Antibody substitutions against a Pseudomonas STN domain-containing protein

A phenylalanine is the landmark of this site: its aromatic ring sits on a strand, just ahead of a helix bearing aspartate, arginine and methionine. The target is an STN domain-containing protein from Pseudomonas, possibly just one domain of it, and the binder is an antibody Fv. All structures and effects described here are computed, and none has been measured.

Target sequence: MACSLADQRDYSIAGGTLSNALLEVGRLNGCSIVFDPGLISQMHSDGVRGHFSGYDVARMLLHSSGFELVLTANGTLTLQPADIQVKRTSAGRGV

Starting antibody: VH: EVQLVESGGGLVQPKGSLKLSCAASGFTFSNYTMNWVRQAPGKGLEWVARIRHKIRNYATYYADSVKDRFTISRDDSQSMLYLQMNNLKTEDTAMYYCVRDKSNYPSFSDSGILAYWGQGTLVTVSA VL: DIQMTQSTSSLSASLGDRVTISCRASQDIFIFLNWYQQKPDGTVKVLIYYAKQLESGVPSRFSGSGSGTDYSLTISNLEQEDIATYFCQQGDEPPLTFGGGTKLEIK

Co-folded model of the target and the binder:
């Protein structure tokens, strides 16, 4: 019932819109993910299949999107732009 | 089946120019990010350039070693990938491969996984 | 730019052996690490993507592991057809970069 993105699970998220893929990750893990769908309305993903944590799946889906998933102070997950002005050392950065 | 056929390689003098082509078939070319990768004789693989599909506005990326000298482009209507190489140097001597990104589903591909490779076309830059 | 290092440039092994090839990234690339096999005739194929995902049609004796900066490719039960050069490659951010390759030979 509580949100848990840390647990390893078997995922089979179909290719399609990035928005639907992210919402599916949230639903599967009991997590509220809230974002303006207009930010990514024309973005697609190849989907994800395999055994991963929910954090890792979200990072894979957002790879090269220009966005990253962040946890807000009230426990809700949302999207924010990846920081393209600072060289990043982690996945999920866009140009 | 996926086919990538490179052409346009040959012998060229330093400071010269050459344009490589890659004819693609067996898949919906416009859905895929495309790359050029090269291998100098007896050396390892070096990524050269990348051009994304239409949804990413055909964004392009270059290795520092070729930036401002090489231009990657594509023609989705003809299923063709190109590499315009200007101001060539002896260091550019290599086999040049046309390479397609992987897709996990029938959707747009932007994975950075270099899944399908052509047979290559040889470029020799020699005085 | 992200530098990829394969510290072993050449490796000899016997048929049936278990072989491990290492790759290190100069920074955290999460799991966006891919492995390629280049046969002596120049043919290149992807074997493993996203550190540990086996490409369709690749024999199960190939496996990948790692995250962050340290990665490895393992070949169990080495076969003659596995004579090749193996490259790691990061797909985290452009420029896409390869390791220097590890040439595998049979004793």
């Amino acid at each position: 019932m509580a949100c848990s993105l840390a647990d390893q699970r078997d995922y089979s998220i179909a290719g399609g819109t990035l928005s639907n893929a992210l919402l599916e990750v949230g639903r599967l893990n009991g997590c509220s993910i809230v974002f303006d769908p207009g930010l990514i309305s024309q973005m697609h993903s190849d989907g994800v299949r395999g055994h991963f944590s929910g954090y890792d799946v979200a990072r894979m889906l957002l790879h090269s999107s220009g966005f990253e998933l962040v946890l807000t102070a009230n426990g809700t997950l949302t999207l924010q732009p990846a920081d393209i002005q600072v060289k990043r050392t982690s996945a999920g950065r866009g140009v | 089946e996926v086919q990538l056929v490179e052409s346009g390689g040959g012998l060229v003098q330093p400071k010269g120019s050459l344009k490589l082509s890659c004819a693609a078939s067996g898949f919906t070319f416009s859905n895929y990010t495309m790359n050029w990768v090269r291998q100098a004789p007896g050396k390892g693989l070096e990524w050269v350039a990348r051009i994304r599909h239409k949804i990413r506005n055909y964004a392009t990326y270059y290795a520092d070693s070729v930036k401002d000298r090489f231009t990657i482009s594509r023609d989705d209507s003809q299923s063709m990938l190109y590499l315009q190489m200007n101001n060539l140097k002896t260091e550019d001597t290599a086999m040049y491969y046309c390479v397609r990104d992987k897709s996990n589903y029938p959707s747009f591909s932007d994975s950075g996984i270099l899944a399908y490779w052509g047979q290559g076309t040889l470029v020799t830059v020699s005085a | 730019d992200i530098q990829m290092t394969q510290s072993t440039s050449s490796l000899s092994a016997s048929l049936g052996d278990r072989v491990t090839i290492s790759c290190r990234a100069s920074q955290d690339i999460f799991i966006f690490l891919n492995w390629y096999q280049q046969k002596p005739d120049g043919t290149v194929k992807v074997l493993i993507y996203y550190a540990k995902q086996l490409e369709s049609g690749v024999p199960s004796r190939f496996s990948g592991s790692g995250s962050g900066t340290d990665y490895s490719l393992t070949i169990s039960n080495l076969e003659q057809e596995d004579i090749a050069t193996y490259f790691c490659q990061q797909g985290d951010e452009p420029p896409l970069t390869f390791g220097g390759g590890t040439k595998l030979e049979i004793k």

Residues are numbered sequentially along each chain, not by an antibody numbering scheme. Each mutant is built on the best design so far and compared with it. The starting antibody has no reliably predicted position on the target.

Mutant 1. Heavy-chain S109Y puts a large aromatic side chain in CDR-H3, where the serine has no contacts that can be trusted. The substitution is predicted to be harmful. The antibody's placement remains uncertain, so no interaction explains the result, and the serine stays.

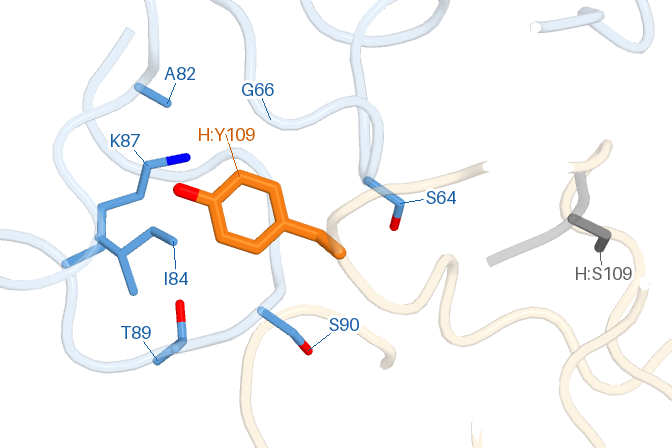
Heavy-chain S109Y near target Ser64, Gly66 and Ile84, with the old side chain in gray, the new one in orange and target residues in blue. Dashes in these pictures mark polar contacts in a single prediction; some don't hold up in repeat predictions, and the text doesn't count them.

Mutant 2. Light-chain F32R trades a CDR-L1 aromatic ring, whose partners cannot be assigned, for a flexible positive charge. This is predicted to be harmful. The model is still too uncertain to show why, and the phenylalanine is kept.

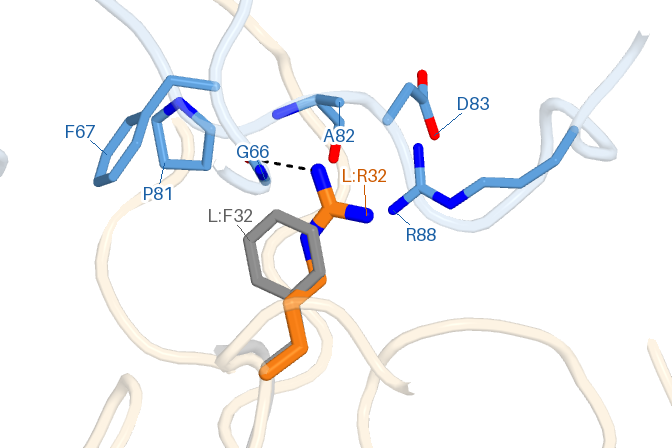
Light-chain F32R with target Phe67, Asp83 and Arg88.

Mutant 3. Heavy-chain S107V replaces a CDR-H3 hydroxyl group with a branched hydrocarbon, again at a position with no dependable contacts. The prediction is that valine is harmful here. No credible complex emerges to suggest a reason, and the starting antibody remains the best design so far.

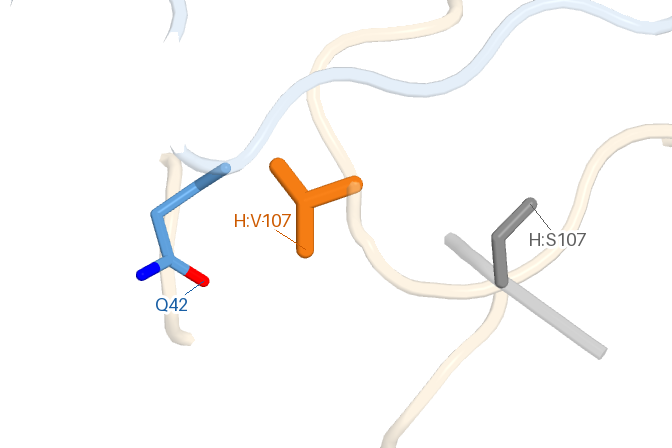
Heavy-chain S107V with target Gln42.

Mutant 4. Heavy-chain I55V + heavy-chain S107V + light-chain F30W shortens a CDR-H2 side chain, repeats the CDR-H3 valine and enlarges a CDR-L1 ring. None of the old residues has a known partner. Together the substitutions are predicted to be harmful, and they are dropped. Docking is still unresolved, and because the valine does badly alone, little can be concluded about the other two.

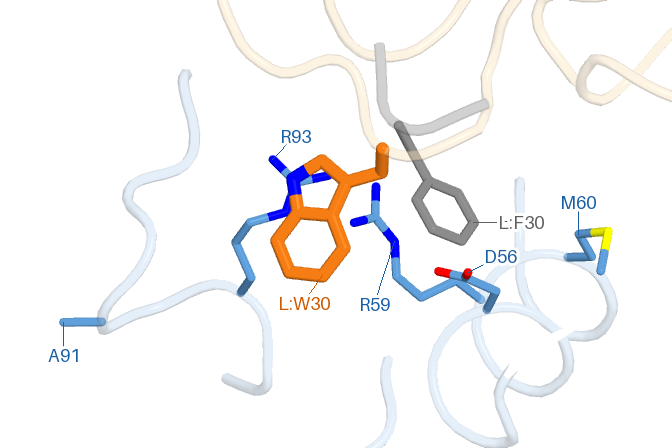
Light-chain F30W with target Asp56, Arg59 and Met60.

Mutant 5. Heavy-chain Y32H + light-chain F30Y alters an aromatic residue in each of CDR-H1 and CDR-L1, neither of which has an established contact. The pair is predicted to be very helpful. The antibody now takes up a definite position, with light-chain Tyr30 against target Arg59, while heavy-chain His32 makes no consistent contact. A tyrosine ring is a plausible partner for arginine's flat, charged end, but neither substitution is tested alone, so the credit cannot be divided. Both are carried forward.

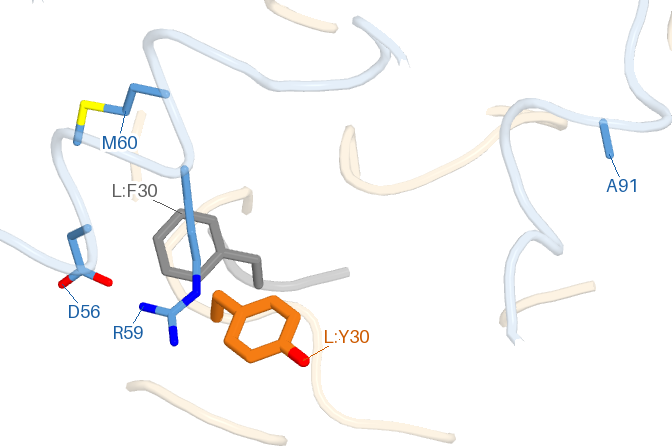
Light-chain F30Y with target Asp56, Arg59 and Met60.

Mutant 6. Heavy-chain Y105Q + light-chain K52G alters both sides of the interface. Heavy-chain Tyr105 rests on target Gly15 and Asp46, while light-chain Lys52 lies against target Phe52 and hydrogen-bonds to the backbone of target His51. The combination is predicted to be harmful and is not kept. The glutamine bonds to the backbone of target Ser45, but the glycine loses touch with the target. Heavy-chain Arg52 and Ser103 gain hydrogen bonds to the target's Ser64 backbone and Asp46, respectively. These polar gains apparently fail to make up for the lost ring and lysine.

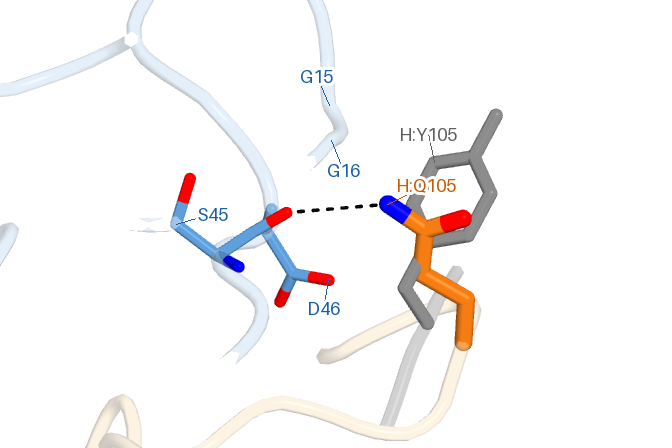
Heavy-chain Y105Q with target Gly15, Gly16, Ser45 and Asp46.

Mutant 7. Heavy-chain N104Y + heavy-chain S107R + light-chain Q53Y adds bulk at three positions. The backbone of heavy-chain Asn104 bonds to target Asp46, heavy-chain Ser107 touches target Ser45, and light-chain Gln53 lies on target Phe52. The set is predicted to be very harmful and is discarded. The antibody shifts, and light-chain Tyr53 retains target Phe52 while adding hydrogen bonds to target Asp56 and the Ser53 backbone. Heavy-chain Arg56 also gains a salt bridge to target Asp46. However, heavy-chain Tyr104 only grazes target Arg49, heavy-chain Arg107 has no stable partner, and heavy-chain Phe108 loses target Met43, His44 and Ser65. Unseating CDR-H3 probably costs more than the new contacts return.

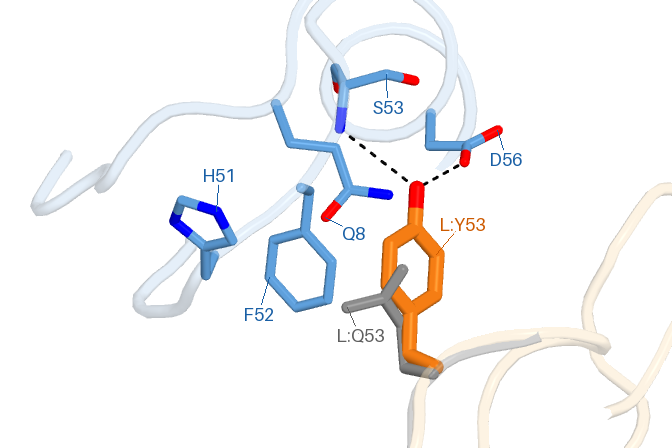
Light-chain Q53Y with target His51, Phe52, Ser53 and Asp56.

Mutant 8. Heavy-chain A59Q + light-chain Y50K + light-chain P95R introduces three long polar side chains. Of the old residues, only light-chain Tyr50 consistently meets the target, at Phe52 and Met60. A very harmful effect is predicted, and none of the three is kept. The antibody no longer docks convincingly. Putting a charge against that hydrophobic patch is a likely cause, although the other substitutions may contribute.

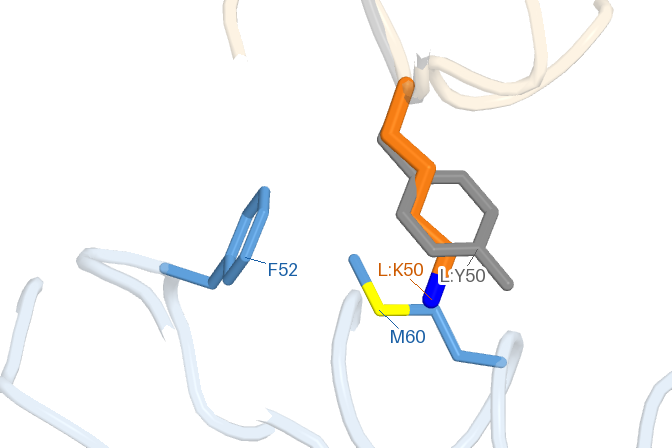
Light-chain Y50K with target Phe52 and Met60.

Mutant 9. Heavy-chain P106E replaces a CDR-H3 proline that just brushes target His44. Glutamate is predicted to be harmful, so the proline stays. The new side chain makes fuller contact with target His44, and light-chain Glu93 gains a salt bridge to target Arg88, but heavy-chain Ser107 comes away from target Ser45. Proline restricts the backbone, and it may matter more for shaping the loop than for anything it touches.

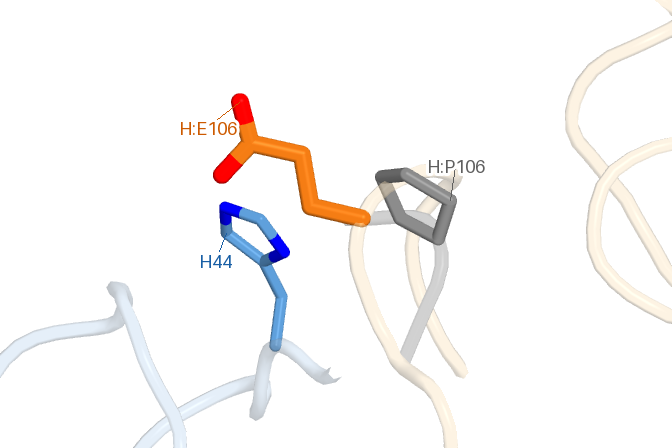
Heavy-chain P106E with target His44.

Mutant 10. Heavy-chain R56L + heavy-chain A59P + light-chain K52S changes CDR-H2 and CDR-L2. Heavy-chain Arg56 lightly touches target Ser64, heavy-chain Ala59 has no regular partner, and light-chain Lys52 engages target His51 and Phe52. These substitutions are predicted to be very harmful and are left behind. The complex loses its defined arrangement. Serine is probably too short to do the lysine's work, as glycine is in mutant 6, but the new proline could also distort CDR-H2.

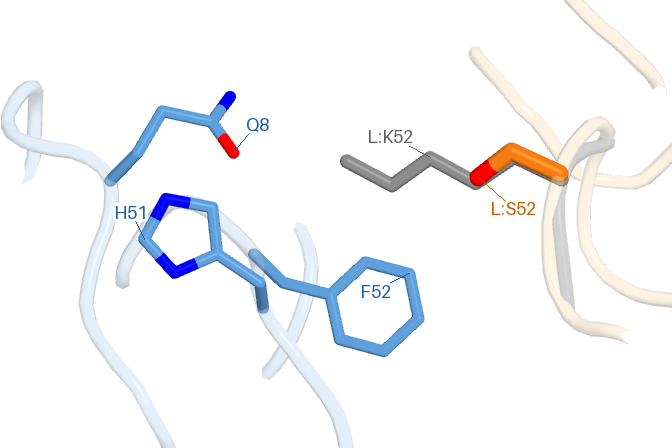
Light-chain K52S with target Gln8, His51 and Phe52.

Mutant 11. Heavy-chain S103Y enlarges a CDR-H3 residue that has only glancing contact with target Asp46. On its own, this substitution is predicted to be very harmful. The tyrosine does lie against target Asp46, but the antibody moves, separating heavy-chain Ser107 from target Ser45 and heavy-chain Ser109 from target His63. The ring seems too large to fit without displacing the loop, and the serine is retained.

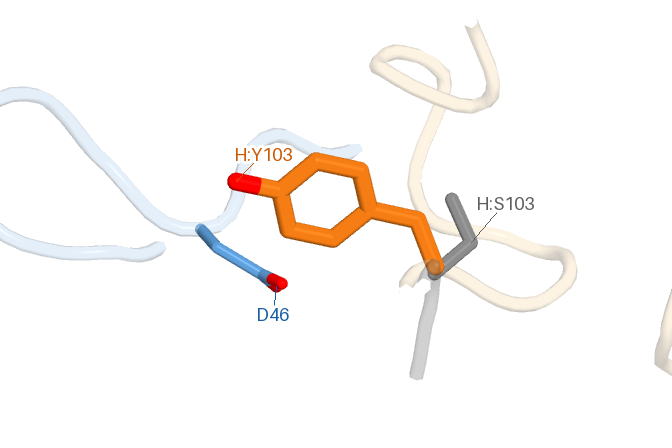
Heavy-chain S103Y with target Asp46.

Mutant 12. Light-chain I31L moves the branch point of a CDR-L1 side chain that sits against target Asp56 and Met60. This modest change is predicted to be helpful. Leucine keeps both partners and also reaches target Phe52. Elsewhere, heavy-chain Ser103 gains a hydrogen bond to target Asp46, and light-chain Asp92 forms a salt bridge with target Arg59. Branching farther from the backbone probably lets leucine fill the hydrophobic patch better. This becomes the best design so far.

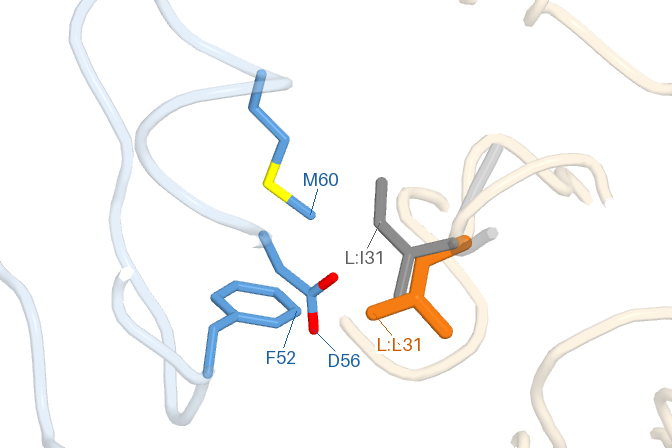
Light-chain I31L with target Phe52, Asp56 and Met60.

Mutant 13. Heavy-chain Y105W + light-chain G91R enlarges a residue in each CDR3. Heavy-chain Tyr105 now lies on target Gly15 and His44, and light-chain Gly91 is at the edge of contact with target His63. The pair is predicted to be very harmful and is not adopted. No trustworthy binding position remains. Either larger side chain could crowd the interface, and the two effects cannot be separated.

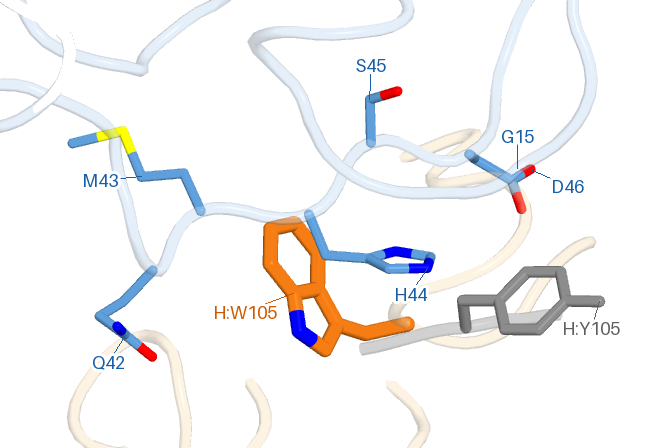
Heavy-chain Y105W with target Gly15, His44, Ser45 and Asp46.

Mutant 14. Heavy-chain F108Y adds a hydroxyl to a CDR-H3 ring that sits against target Met43 and Ser65, at a residue whose backbone bonds to that of target His44. The substitution is predicted to be harmless, leaving the design about where it was. Tyrosine preserves all these interactions, and its hydroxyl appears to add nothing. The phenylalanine stays in the best design so far.

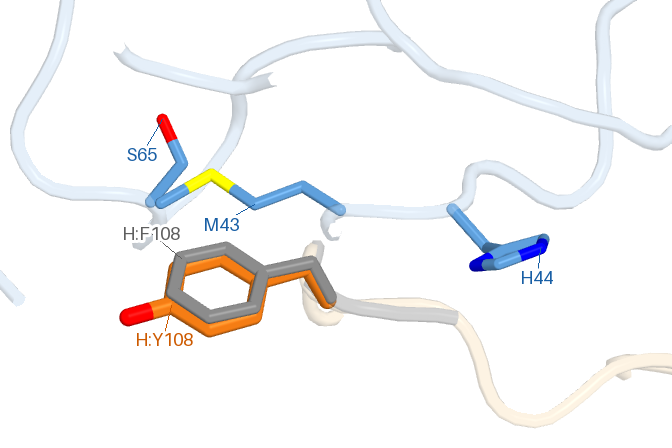
Heavy-chain F108Y with target Met43, His44 and Ser65.

Mutant 15. Heavy-chain P106V puts a small hydrophobic residue in place of the proline that skims target His44. Valine is predicted to be harmful and is not kept. Its contact with target His44 is equally faint, and heavy-chain Tyr105 gains a backbone hydrogen bond to target Asp46, so the contacts do not explain the decline. With both a charged and a nonpolar replacement faring worse, proline's rigidity is the likelier explanation.

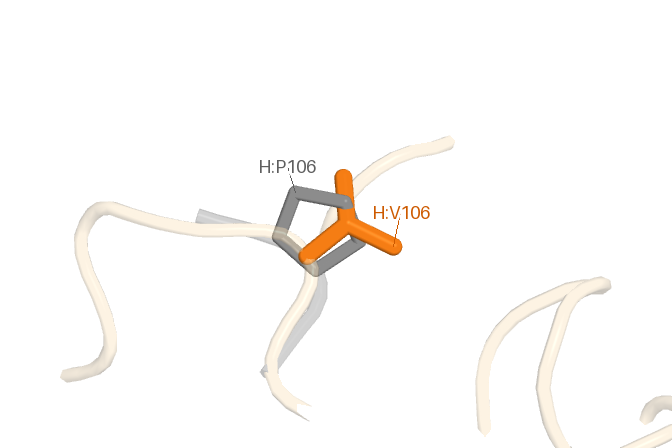
Heavy-chain P106V, with no target residue near enough to be drawn.

Mutant 16. Heavy-chain Y105W + light-chain Y50G enlarges the ring on target Gly15 and His44 and removes the ring on target Phe52 and Met60. The predicted effect is very harmful, and both tyrosines stay. The antibody repositions, with the tryptophan finding no lasting contact and the glycine scarcely reaching target Phe52. Heavy-chain Ser103 and Asn104 lose their hydrogen bonds to target Asp46, and heavy-chain Phe108 loses its backbone bond to target His44. Both tyrosines may help seat the antibody, though neither is ever replaced alone.

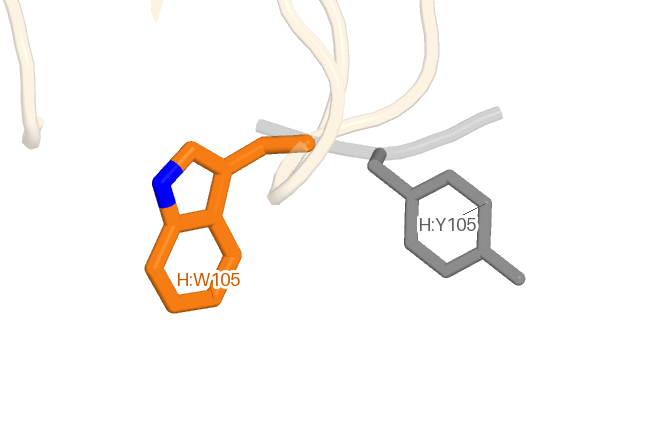
Heavy-chain Y105W, with no target residue within drawing range.

Mutant 17. Heavy-chain S107T + F108M + A115G makes three changes in CDR-H3. Ser107 touches target Ser45 and Asp46 and bonds to the latter's backbone. Phe108 contacts target Met43 and Ser65 and has a backbone bond to target His44, while Ala115 has no steady partner. The trio is predicted to be helpful, and all three are carried forward. Heavy-chain Thr107 lies against target His44 and Ser45, Met108 keeps the ring's packing partners, and Gly115 stays clear of the target. Heavy-chain Tyr105 gains a backbone bond to target Asp46, but the hydrogen bonds at positions 107 and 108 disappear, as does the salt bridge from light-chain Asp92. The loop may simply fit better, though the contacts give no clear reason and no single substitution can be credited.

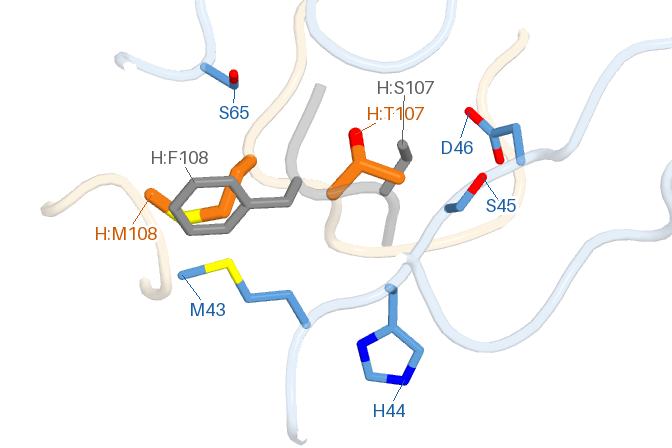
Heavy-chain S107T + F108M with target Met43, His44, Ser45, Asp46 and Ser65.

Mutant 18. Heavy-chain S109A removes the hydroxyl from a CDR-H3 serine that sits against target Leu62. The loss is predicted to be very harmful, and the serine stays. Alanine makes only faint contact along target Met60 to His63, and heavy-chain Met108 loses target Ser65. Tyrosine is also harmful here, albeit in the poorly docked starting antibody, which suggests that the loop needs a small polar residue at this position.

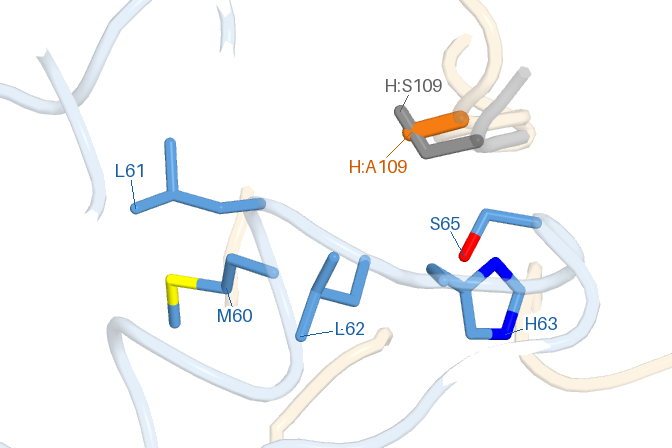
Heavy-chain S109A with target Met60, Leu61, Leu62, His63 and Ser65.

The best design overall is mutant 17, which carries heavy-chain Y32H + S107T + F108M + A115G and light-chain F30Y + I31L. It is predicted to be far better than the starting antibody, and its interface is modelled with confidence.

Final antibody: VH: EVQLVESGGGLVQPKGSLKLSCAASGFTFSNHTMNWVRQAPGKGLEWVARIRHKIRNYATYYADSVKDRFTISRDDSQSMLYLQMNNLKTEDTAMYYCVRDKSNYPTMSDSGILGYWGQGTLVTVSA VL: DIQMTQSTSSLSASLGDRVTISCRASQDIYLFLNWYQQKPDGTVKVLIYYAKQLESGVPSRFSGSGSGTDYSLTISNLEQEDIATYFCQQGDEPPLTFGGGTKLEIK

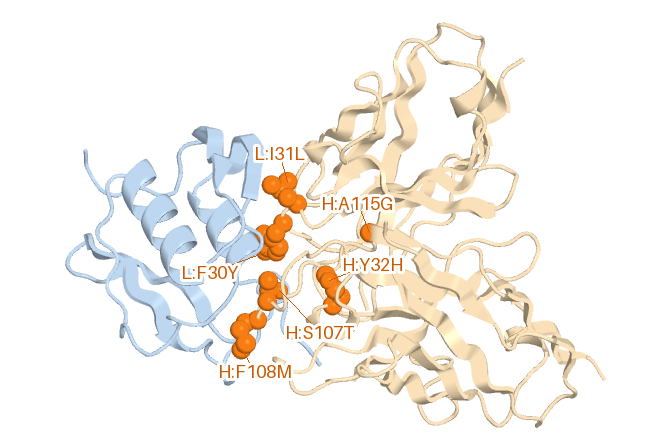
The whole final complex, with the target in pale blue, the antibody in pale orange and side chains that differ from the start as orange spheres.

The predictions favor a binder that covers two parts of this target. The first is Phe52 and the helix face bearing Asp56, Arg59 and Met60, which take aromatic and aliphatic side chains. Light-chain Tyr30 and Phe32 lie against target Arg59, and light-chain Leu31 and Tyr50 cover target Phe52 and Met60, with leucine preferred to isoleucine. Long polar side chains, light-chain Lys52 and Gln53, lie on the same target ring while bonding to the neighboring strand backbone.

The second is the target's loops, from Met43 to Asp46 and from His63 to Ser65, which CDR-H3 meets with close packing and hydrogen bonds. Heavy-chain Ser103 and the backbones of Asn104 and Tyr105 bond to target Asp46, and heavy-chain Asp110 bonds to target His63. In this heavy-chain loop the predictions favor small polar residues at 103, 107 and 109, tyrosine at 105, proline at 106, and methionine or an aromatic ring at 108. They disfavor added bulk at the small positions and loss of the proline or the Ser109 hydroxyl. Combinations that shorten light-chain Lys52 or replace light-chain Tyr50 also fare badly, and extra hydrogen bonds or salt bridges do not appear to compensate for a displaced CDR-H3.